# Mutating a minibinder against a DUF6985 protein

The target was a DUF6985 domain-containing protein from Bacillales, possibly a single domain of it.

Target sequence: MHFRNDMSHFLHRVEMALFTYYQENYLEYRELVGEDEADKVTPEIQTIAELNSFVTPTELIVRRVRENGIRRLGLLFDCCWDDNGVGVRIENESIVEIGYQDIVL

Starting binder sequence: QNFSFFPFFLRFKILKKNKKNKKGTKPFKEATFFVRRDEKEKTRALILFVSFALSLLDDDDDEEAIVTFSFNGYDFETVLRIILSLL

Backbone model:
């Protein structure tokens, strides 16, 4: 049952990465969605917990483990600011990229 | 309707790419595991379902094939934990 402790740290890292991605990009998304919608779907937030209202996990992607042993995962989320959602690419439990969903396919 | 009695589900799809220069498209495989809200015995069956999906991926000769898992009502952490325990 040690996976629970390791999983909790891993999920926190995913949340931190999504939060960082949001902080780096939300001003641009506010411009795209427009003044009337910006405070609803791209608010300024201060905490990771505030982000949870705007993202929802939808899919998990598993690629075949290659001969080099690297385990490859993709996490897909719906998000309020972009119909294309957001994806997190993971290799051997390291977060290697966050961006549009195509980075995990 | 089955969905009114089975609000929770886990579905997998195996998606292929034709990068190996094979003629035609590889078969697409999918299955869905439906669970009622009041059933408590889903953990073993869920693990077997995920294990089956991963075994189909490993048996495929397309090294660029992927399996996608989509779900409704399941805790994201629970599904992820099962997948990671089997990799």
């Amino acid at each position: 049952m040690h996976f629970r402790n390791d999983m909790s740290h891993f999920l926190h890292r995913v949340e931190m990465a999504l939060f960082t991605y949001y902080q780096e990009n939300y001003l641009e998304y506010r411009e795209l969605v427009g003044e009337d919608e910006a405070d609803k779907v791209t608010p300024e937030i201060q905490t990771i917990a505030e982000l949870n209202s705007f993202v929802t996990p939808t899919e998990l992607i598993v690629r075949r483990v290659r001969e080099n042993g690297i385990r490859r995962l993709g996490l897909l989320f719906d998000c309020c600011w972009d119909d294309n959602g957001v994806g997190v690419r993971i290799e051997n439990e390291s977060i290697v990229e966050i961006g549009y969903q195509d980075i995990v396919l | 309707q089955n969905f009114s009695f089975f609000p929770f589900f886990l579905r997998f799809k195996i998606l292929k790419k034709n990068k190996k220069n094979k003629k035609g498209t590889k078969p697409f495989k999918e299955a869905t595991f439906f669970v009622r809200r009041d059933e408590k015995e889903k953990t073993r069956a869920l693990i077997l379902f995920v294990s089956f999906a991963l075994s189909l991926l490993d048996d495929d000769d397309d090294e660029e094939a992927i399996v996608t898992f989509s779900f409704n009502g399941y805790d994201f952490e629970t599904v992820l934990r099962i997948i990671l325990s089997l990799l």

All structures and outcomes here were computed predictions, not measurements.

## Trial 1: glutamate in place of Asp61, phenylalanine in place of Leu87

The starting binder served as the template, the design to be mutated and compared against. Its loop residue Asp61 grazed target Arg64, and its terminal Leu87 rested on target Val62 and Arg71.

The variant was predicted to bind more weakly and was dropped. Phe87 additionally reached target Val65 and Arg72, while Glu61 remained peripheral and binder Glu64 lost its salt bridge to target Arg63. Touching more surface was evidently not enough.

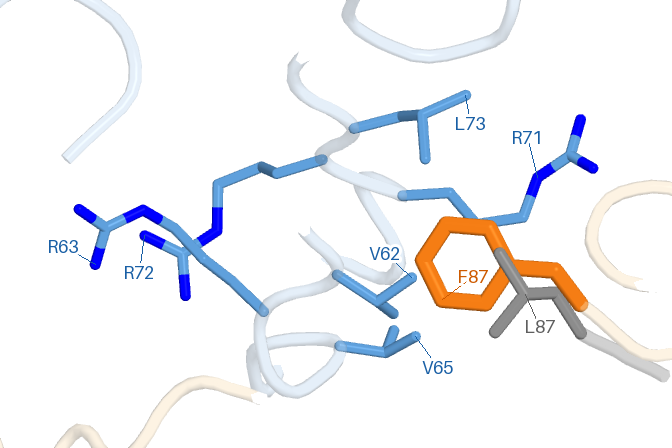
Phenylalanine (orange) in place of Leu87 (gray), with target residues including Val62, Val65, Arg71 and Arg72 in blue. Here and below, any dashes link polar atoms that lie close in one sampled model; some don't hold up in repeat predictions, and the text doesn't count them.

## Trial 2: aspartate in place of Glu64, leucine in place of Phe76

The binder's loop residue Glu64 formed salt bridges with target Arg63 and Arg66. Phe76, in its second helix, lay against target Leu11, Pro57, Leu60 and Leu75.

Predicted affinity was higher, and this design became the template. Asp64 kept only the Arg66 bridge, binder Leu76 retained the ring's partners, and binder Ser70 gained a hydrogen bond to target Glu59. The smaller leucine may have fitted this hydrophobic patch more comfortably, though neither mutation was tested alone.

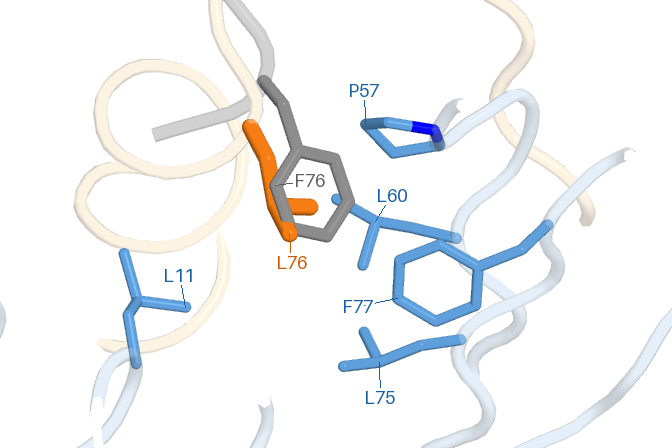
Leucine in place of Phe76, among target Leu11, Pro57, Leu60, Leu75 and Phe77.

## Trial 3: threonine in place of Val67, tyrosine in place of Glu77

Val67, in the binder's third strand, met target Val62 through both backbone hydrogen bonding and side-chain packing. Glu77, in the second helix, leaned on target Met7 and Leu11.

This design was expected to be a much weaker binder and was discarded. Tyr77 kept the glutamate's partners, but Thr67 held only the backbone link, and binder Phe71 left target Pro57, Thr58 and Glu59. Exchanging a methyl for a hydroxyl may have loosened the strand's packing.

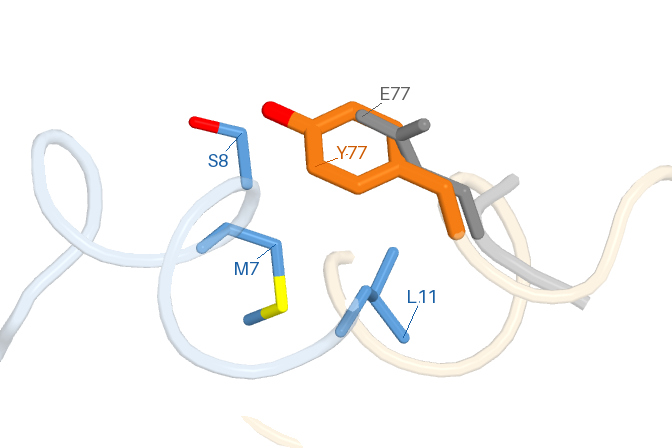
Tyrosine in place of Glu77, beside target Met7, Ser8 and Leu11.

## Trial 4: isoleucine in place of Leu10, alanine in place of Val67

Leu10, in the binder's first strand, had no lasting target contact, whereas Val67 sat against target Val62.

Predicted affinity was far lower, so the template stayed. Ile10 remained outside the interface, and Ala67 kept the backbone bond without the packing. Binder Ile66 left target Ile61, and binder Leu76 moved from target Pro57 and Leu60 to Phe77. Either mutation could have caused this rearrangement.

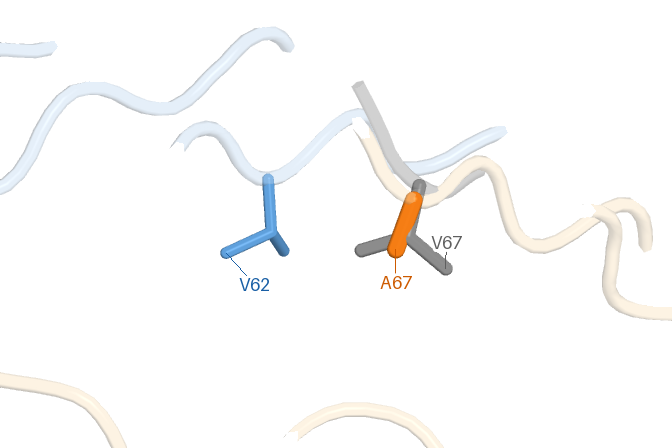
Alanine in place of Val67, opposite target Val62.

## Trial 5: glutamine in place of Glu63, methionine in place of Glu77

The binder's loop residue Glu63 brushed target Arg64 and Arg66, while Glu77 touched target Met7 and Leu11.

The pair was predicted to weaken binding and was not kept. Gln63 stayed marginal, Met77 touched only Leu11, and binder Ile83 lost target Val62. Removing a negative charge near arginines may have reduced electrostatic attraction.

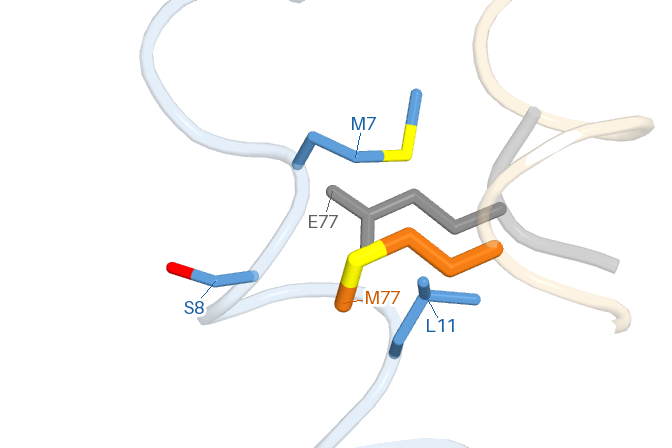
Methionine in place of Glu77, near target Met7, Ser8 and Leu11.

## Trial 6: isoleucine in place of Leu54, glutamate in place of Asp60

Leu54, in the binder's first helix, contacted target Val62. The loop residue Asp60 made a backbone hydrogen bond to target Arg64.

Predicted affinity was essentially unchanged, and the template remained. Ile54 lost steady contact, suggesting that this packing was dispensable. Glu60 preserved the hydrogen bond, as a main-chain interaction would allow.

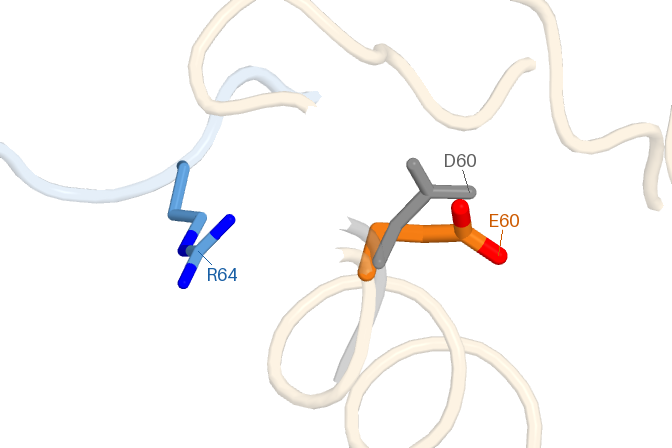
Glutamate in place of Asp60, next to target Arg64.

## Trial 7: isoleucine in place of Val67, aspartate in place of Glu77

Binder Val67 lay against target Val62, and binder Glu77 against target Met7 and Leu11.

A weaker binder was predicted, and both mutations were set aside. Ile67 kept the backbone bond but, despite its extra carbon, lost the packing. The shorter Asp77 no longer reached Met7, and binder Phe71 left target Pro57 and Thr58. Shape may have mattered here as well as hydrophobicity and charge.

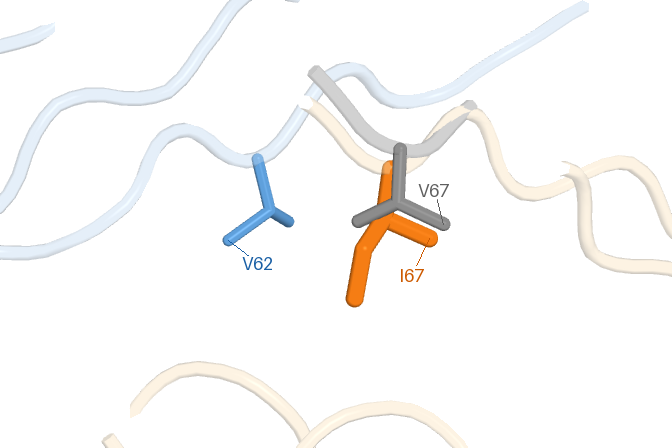
Isoleucine in place of Val67, facing target Val62.

## Trial 8: tryptophan in place of Asp61, leucine in place of Phe69

Binder Asp61 only skimmed target Arg64. Phe69, in the third strand, paired its backbone with target Leu60 and set its ring against target Val62.

The variant was expected to bind more weakly and was dropped. Trp61 lay against Arg64, and Leu69 kept the backbone pairing, but binder residues 67 and 69 both stopped packing on Val62. Binder Leu80 and Leu84 also lost target Phe10 and Leu73, respectively. The ring may have supported the packing around it.

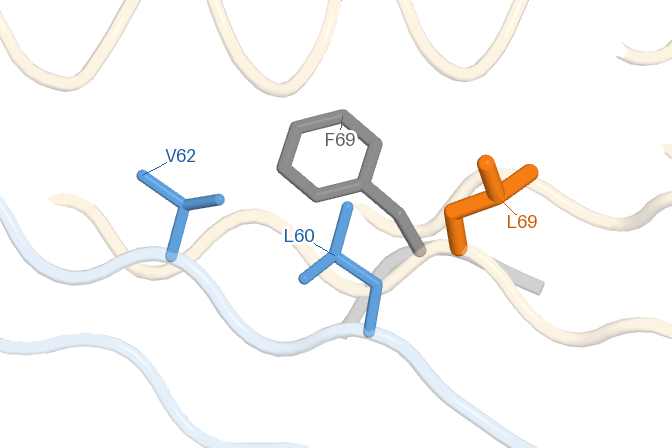
Leucine in place of Phe69, with target Leu60 and Val62.

## Trial 9: glutamate in place of Asp61, histidine in place of Phe69

Binder Asp61 was again on the fringe of target Arg64, with Phe69 engaging target Leu60 and Val62.

Predicted affinity fell sharply, leaving the template unchanged. The complex could not be modelled reliably, so no new contacts could be read. Glu61 had accompanied a smaller loss in trial 1, which suggested, without proving, that polar histidine suited this hydrophobic site poorly.

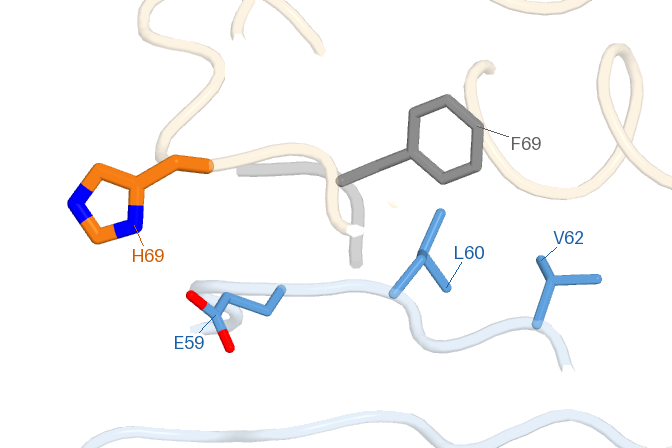
Histidine in place of Phe69, with the variant overlaid on the earlier design's pose near target Glu59, Leu60 and Val62.

## Trial 10: histidine in place of Ser70, isoleucine in place of Arg81

Ser70, in the binder's third strand, hydrogen-bonded to target Glu59. Arg81, in the second helix, rested on target Met7.

This design was predicted to bind more weakly and was not adopted. Ile81 still touched Met7, while His70 lay against Glu59 and bonded to the backbone of target Thr58. The binder shifted, pulling its Leu76 off target Leu60 and Leu75, which may have outweighed the new contacts.

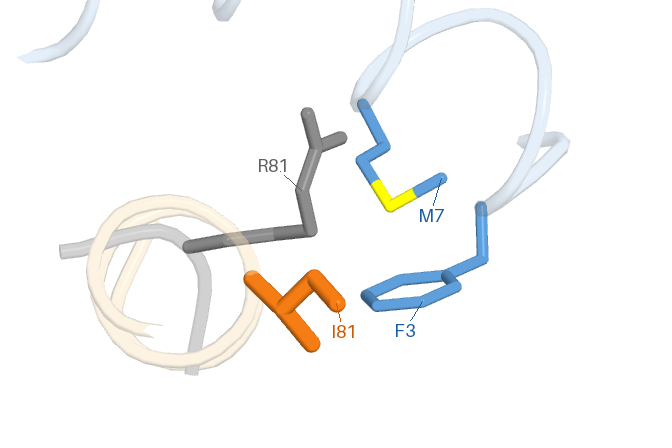
Isoleucine in place of Arg81, near target Phe3 and Met7, with the old binder overlaid on the new pose.

## Trial 11: tyrosine in place of Ser4, leucine in place of Lys22

Neither of these binder loop residues touched the target consistently.

The variant was expected to be a stronger binder and became the template. Tyr4 stayed outside the interface, but Leu22 settled against target Glu59, Leu76 and Leu105, with a backbone hydrogen bond to target Gln101. Binder Lys19 also reached Leu105, although the Ser70 hydrogen bond disappeared. A hydrophobic side chain probably anchored this loop, though Tyr4 may have contributed indirectly.

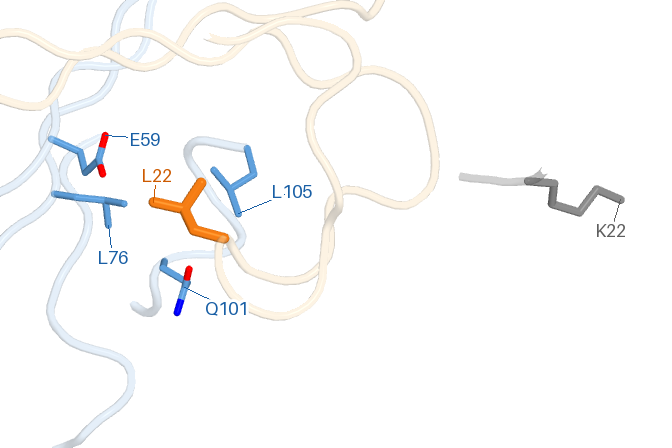
Leucine in place of Lys22, among target Glu59, Leu76, Gln101 and Leu105, with the old binder overlaid on the new pose.

## Trial 12: proline in place of Gly73, glutamine in place of Leu87

Gly73, in the loop before the binder's second helix, had no steady target partner. Leu87 touched target Val62 and Arg71.

Tighter binding was predicted, and both mutations entered the template. Pro73 nestled against target Thr56 and Pro57, Gln87 retained only Arg71, and binder Ser70 regained its bond to target Glu59. Proline may have stiffened the loop while adding surface, and polar glutamine may have suited the chain's end.

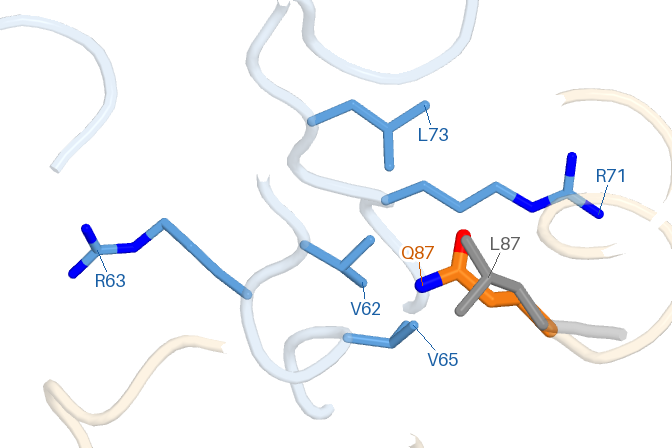
Glutamine in place of Leu87, near target Val62, Arg63, Val65, Arg71 and Leu73.

## Trial 13: tyrosine in place of Thr25, alanine in place of Glu77

The binder's loop residue Thr25 made no regular target contact, while Glu77 lay against target Met7 and Leu11.

Predicted affinity was lower, so neither mutation was kept. Tyr25 reached target Leu105, but binder Lys19 lost that residue and binder Leu22 lost target Glu59. Ala77 scarcely reached Met7 and Leu11. A disturbed loop or the shortened side chain could have been responsible.

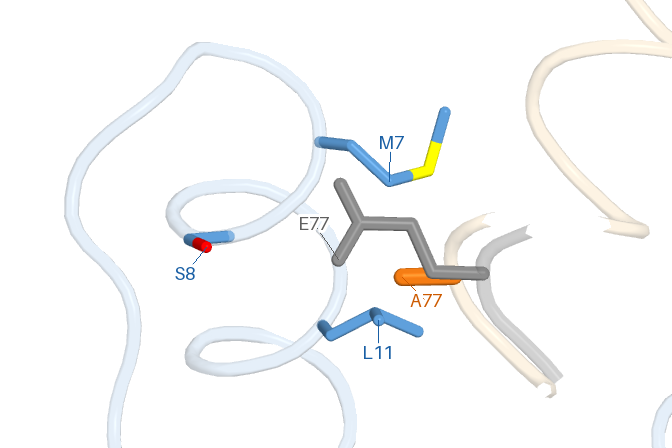
Alanine in place of Glu77, beside target Met7, Ser8 and Leu11.

## Trial 14: valine in place of Asp60, alanine in place of Val67

Binder Asp60 made its backbone bond to target Arg64, and Val67 both paired with and packed against target Val62.

Predicted binding was about the same, and the template stayed. Both backbone interactions survived, although Ala67 lost the packing. Binder Leu57 and Asp58 gained contacts with Arg64, possibly compensating. The contrast with trial 4 suggested that alanine's cost depended on the template or the accompanying mutation.

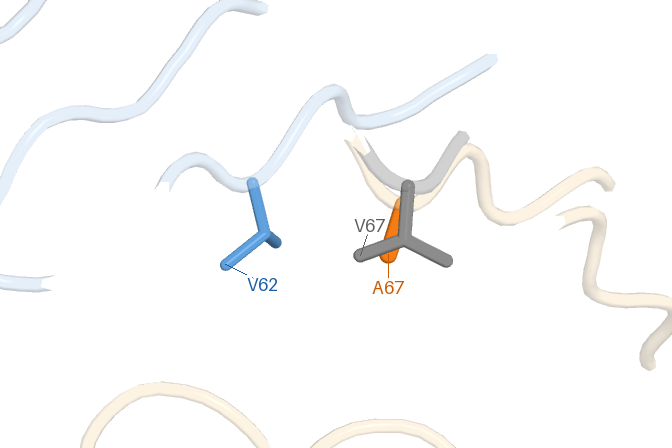
Alanine in place of Val67, across from target Val62.

## Trial 15: tyrosine in place of Thr25, valine in place of Phe33

Neither Thr25 nor Phe33, in the binder's second strand, had a steady target contact.

The design was expected to be a weaker binder and was discarded. The new residues also lacked stable contacts, yet binder Leu22 left target Glu59 and Leu76. The effect was probably indirect, through the loop's shape or the binder's fold.

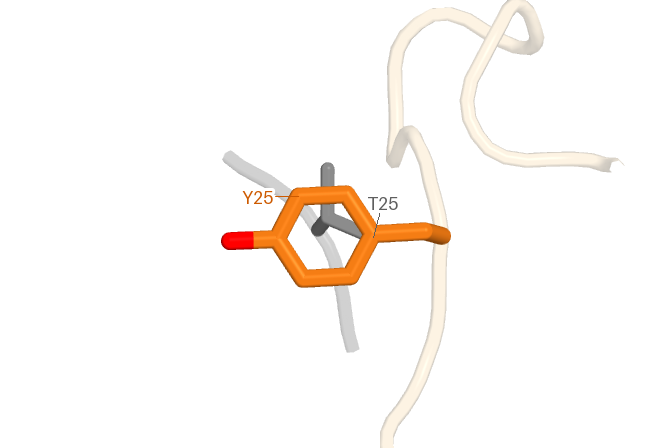
Tyrosine in place of Thr25, with no target residue close enough to be drawn.

## Trial 16: leucine in place of Lys20, isoleucine in place of Val67

The binder's loop residue Lys20 lightly touched target Asp102 and Leu105, while Val67 sat against target Val62.

Weaker binding was predicted, and the template was retained. Leu20 made no lasting contact, and Ile67 again kept only its backbone bond. Binder Leu22 lost target Glu59, Leu76 and Gln101, so the lysine may have helped position the loop.

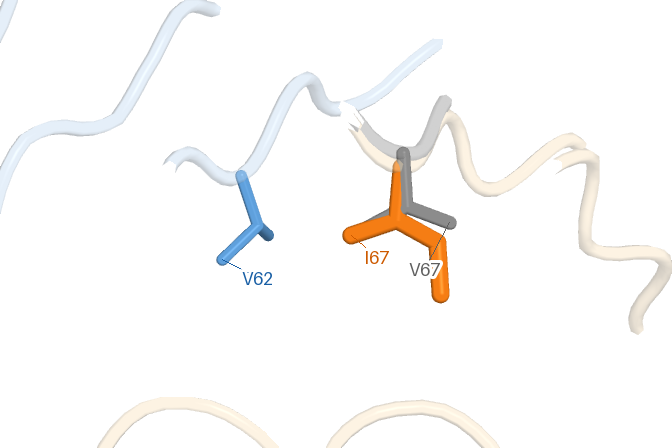
Isoleucine in place of Val67, alongside target Val62.

## The resulting design

The best design came from trial 12 and carried Tyr4, Leu22, Asp64, Pro73, Leu76 and Gln87. It was predicted to bind far more tightly than the starting binder, with a confidently modelled interface.

Final binder sequence: QNFYFFPFFLRFKILKKNKKNLKGTKPFKEATFFVRRDEKEKTRALILFVSFALSLLDDDDDEDAIVTFSFNPYDLETVLRIILSLQ

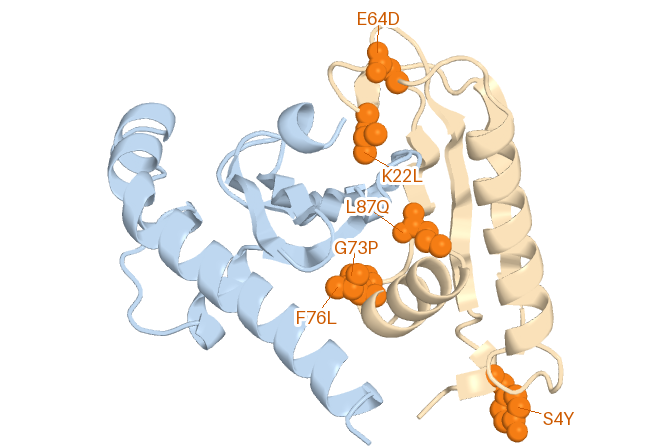
The final complex, with the target pale blue, the binder pale orange and side chains differing from the start as orange spheres.

## What this target wants from a binder

The predictions favored a binder strand paired with the backbone of target Leu60 and Val62. Phenylalanine at binder position 69 and valine at 67 packed best against Val62, although alanine at 67 was tolerated in one setting. Binder Ser70 supplied a small polar partner for target Glu59.

Alongside, they favored hydrophobic binder residues Phe71, Leu76, Val79, Leu80 and Ile83 around target Leu60. Glutamate at binder position 77, against target Met7 and Leu11, was worth keeping, since every variant replacing it had lower predicted affinity. In the binder's loops, the favored designs placed Leu22 by target Leu76 and Leu105, Pro73 by target Thr56 and Pro57, and acidic residues near the target's arginines.

The predictions argued against polar residues at binder positions 67 and 69, isoleucine at 67, leucine at 69, and changes around the Leu22 loop. Added aromatic contacts at 25, 61 or 87 brought no predicted benefit. Because mutations always came in pairs, each single-position preference remained an inference.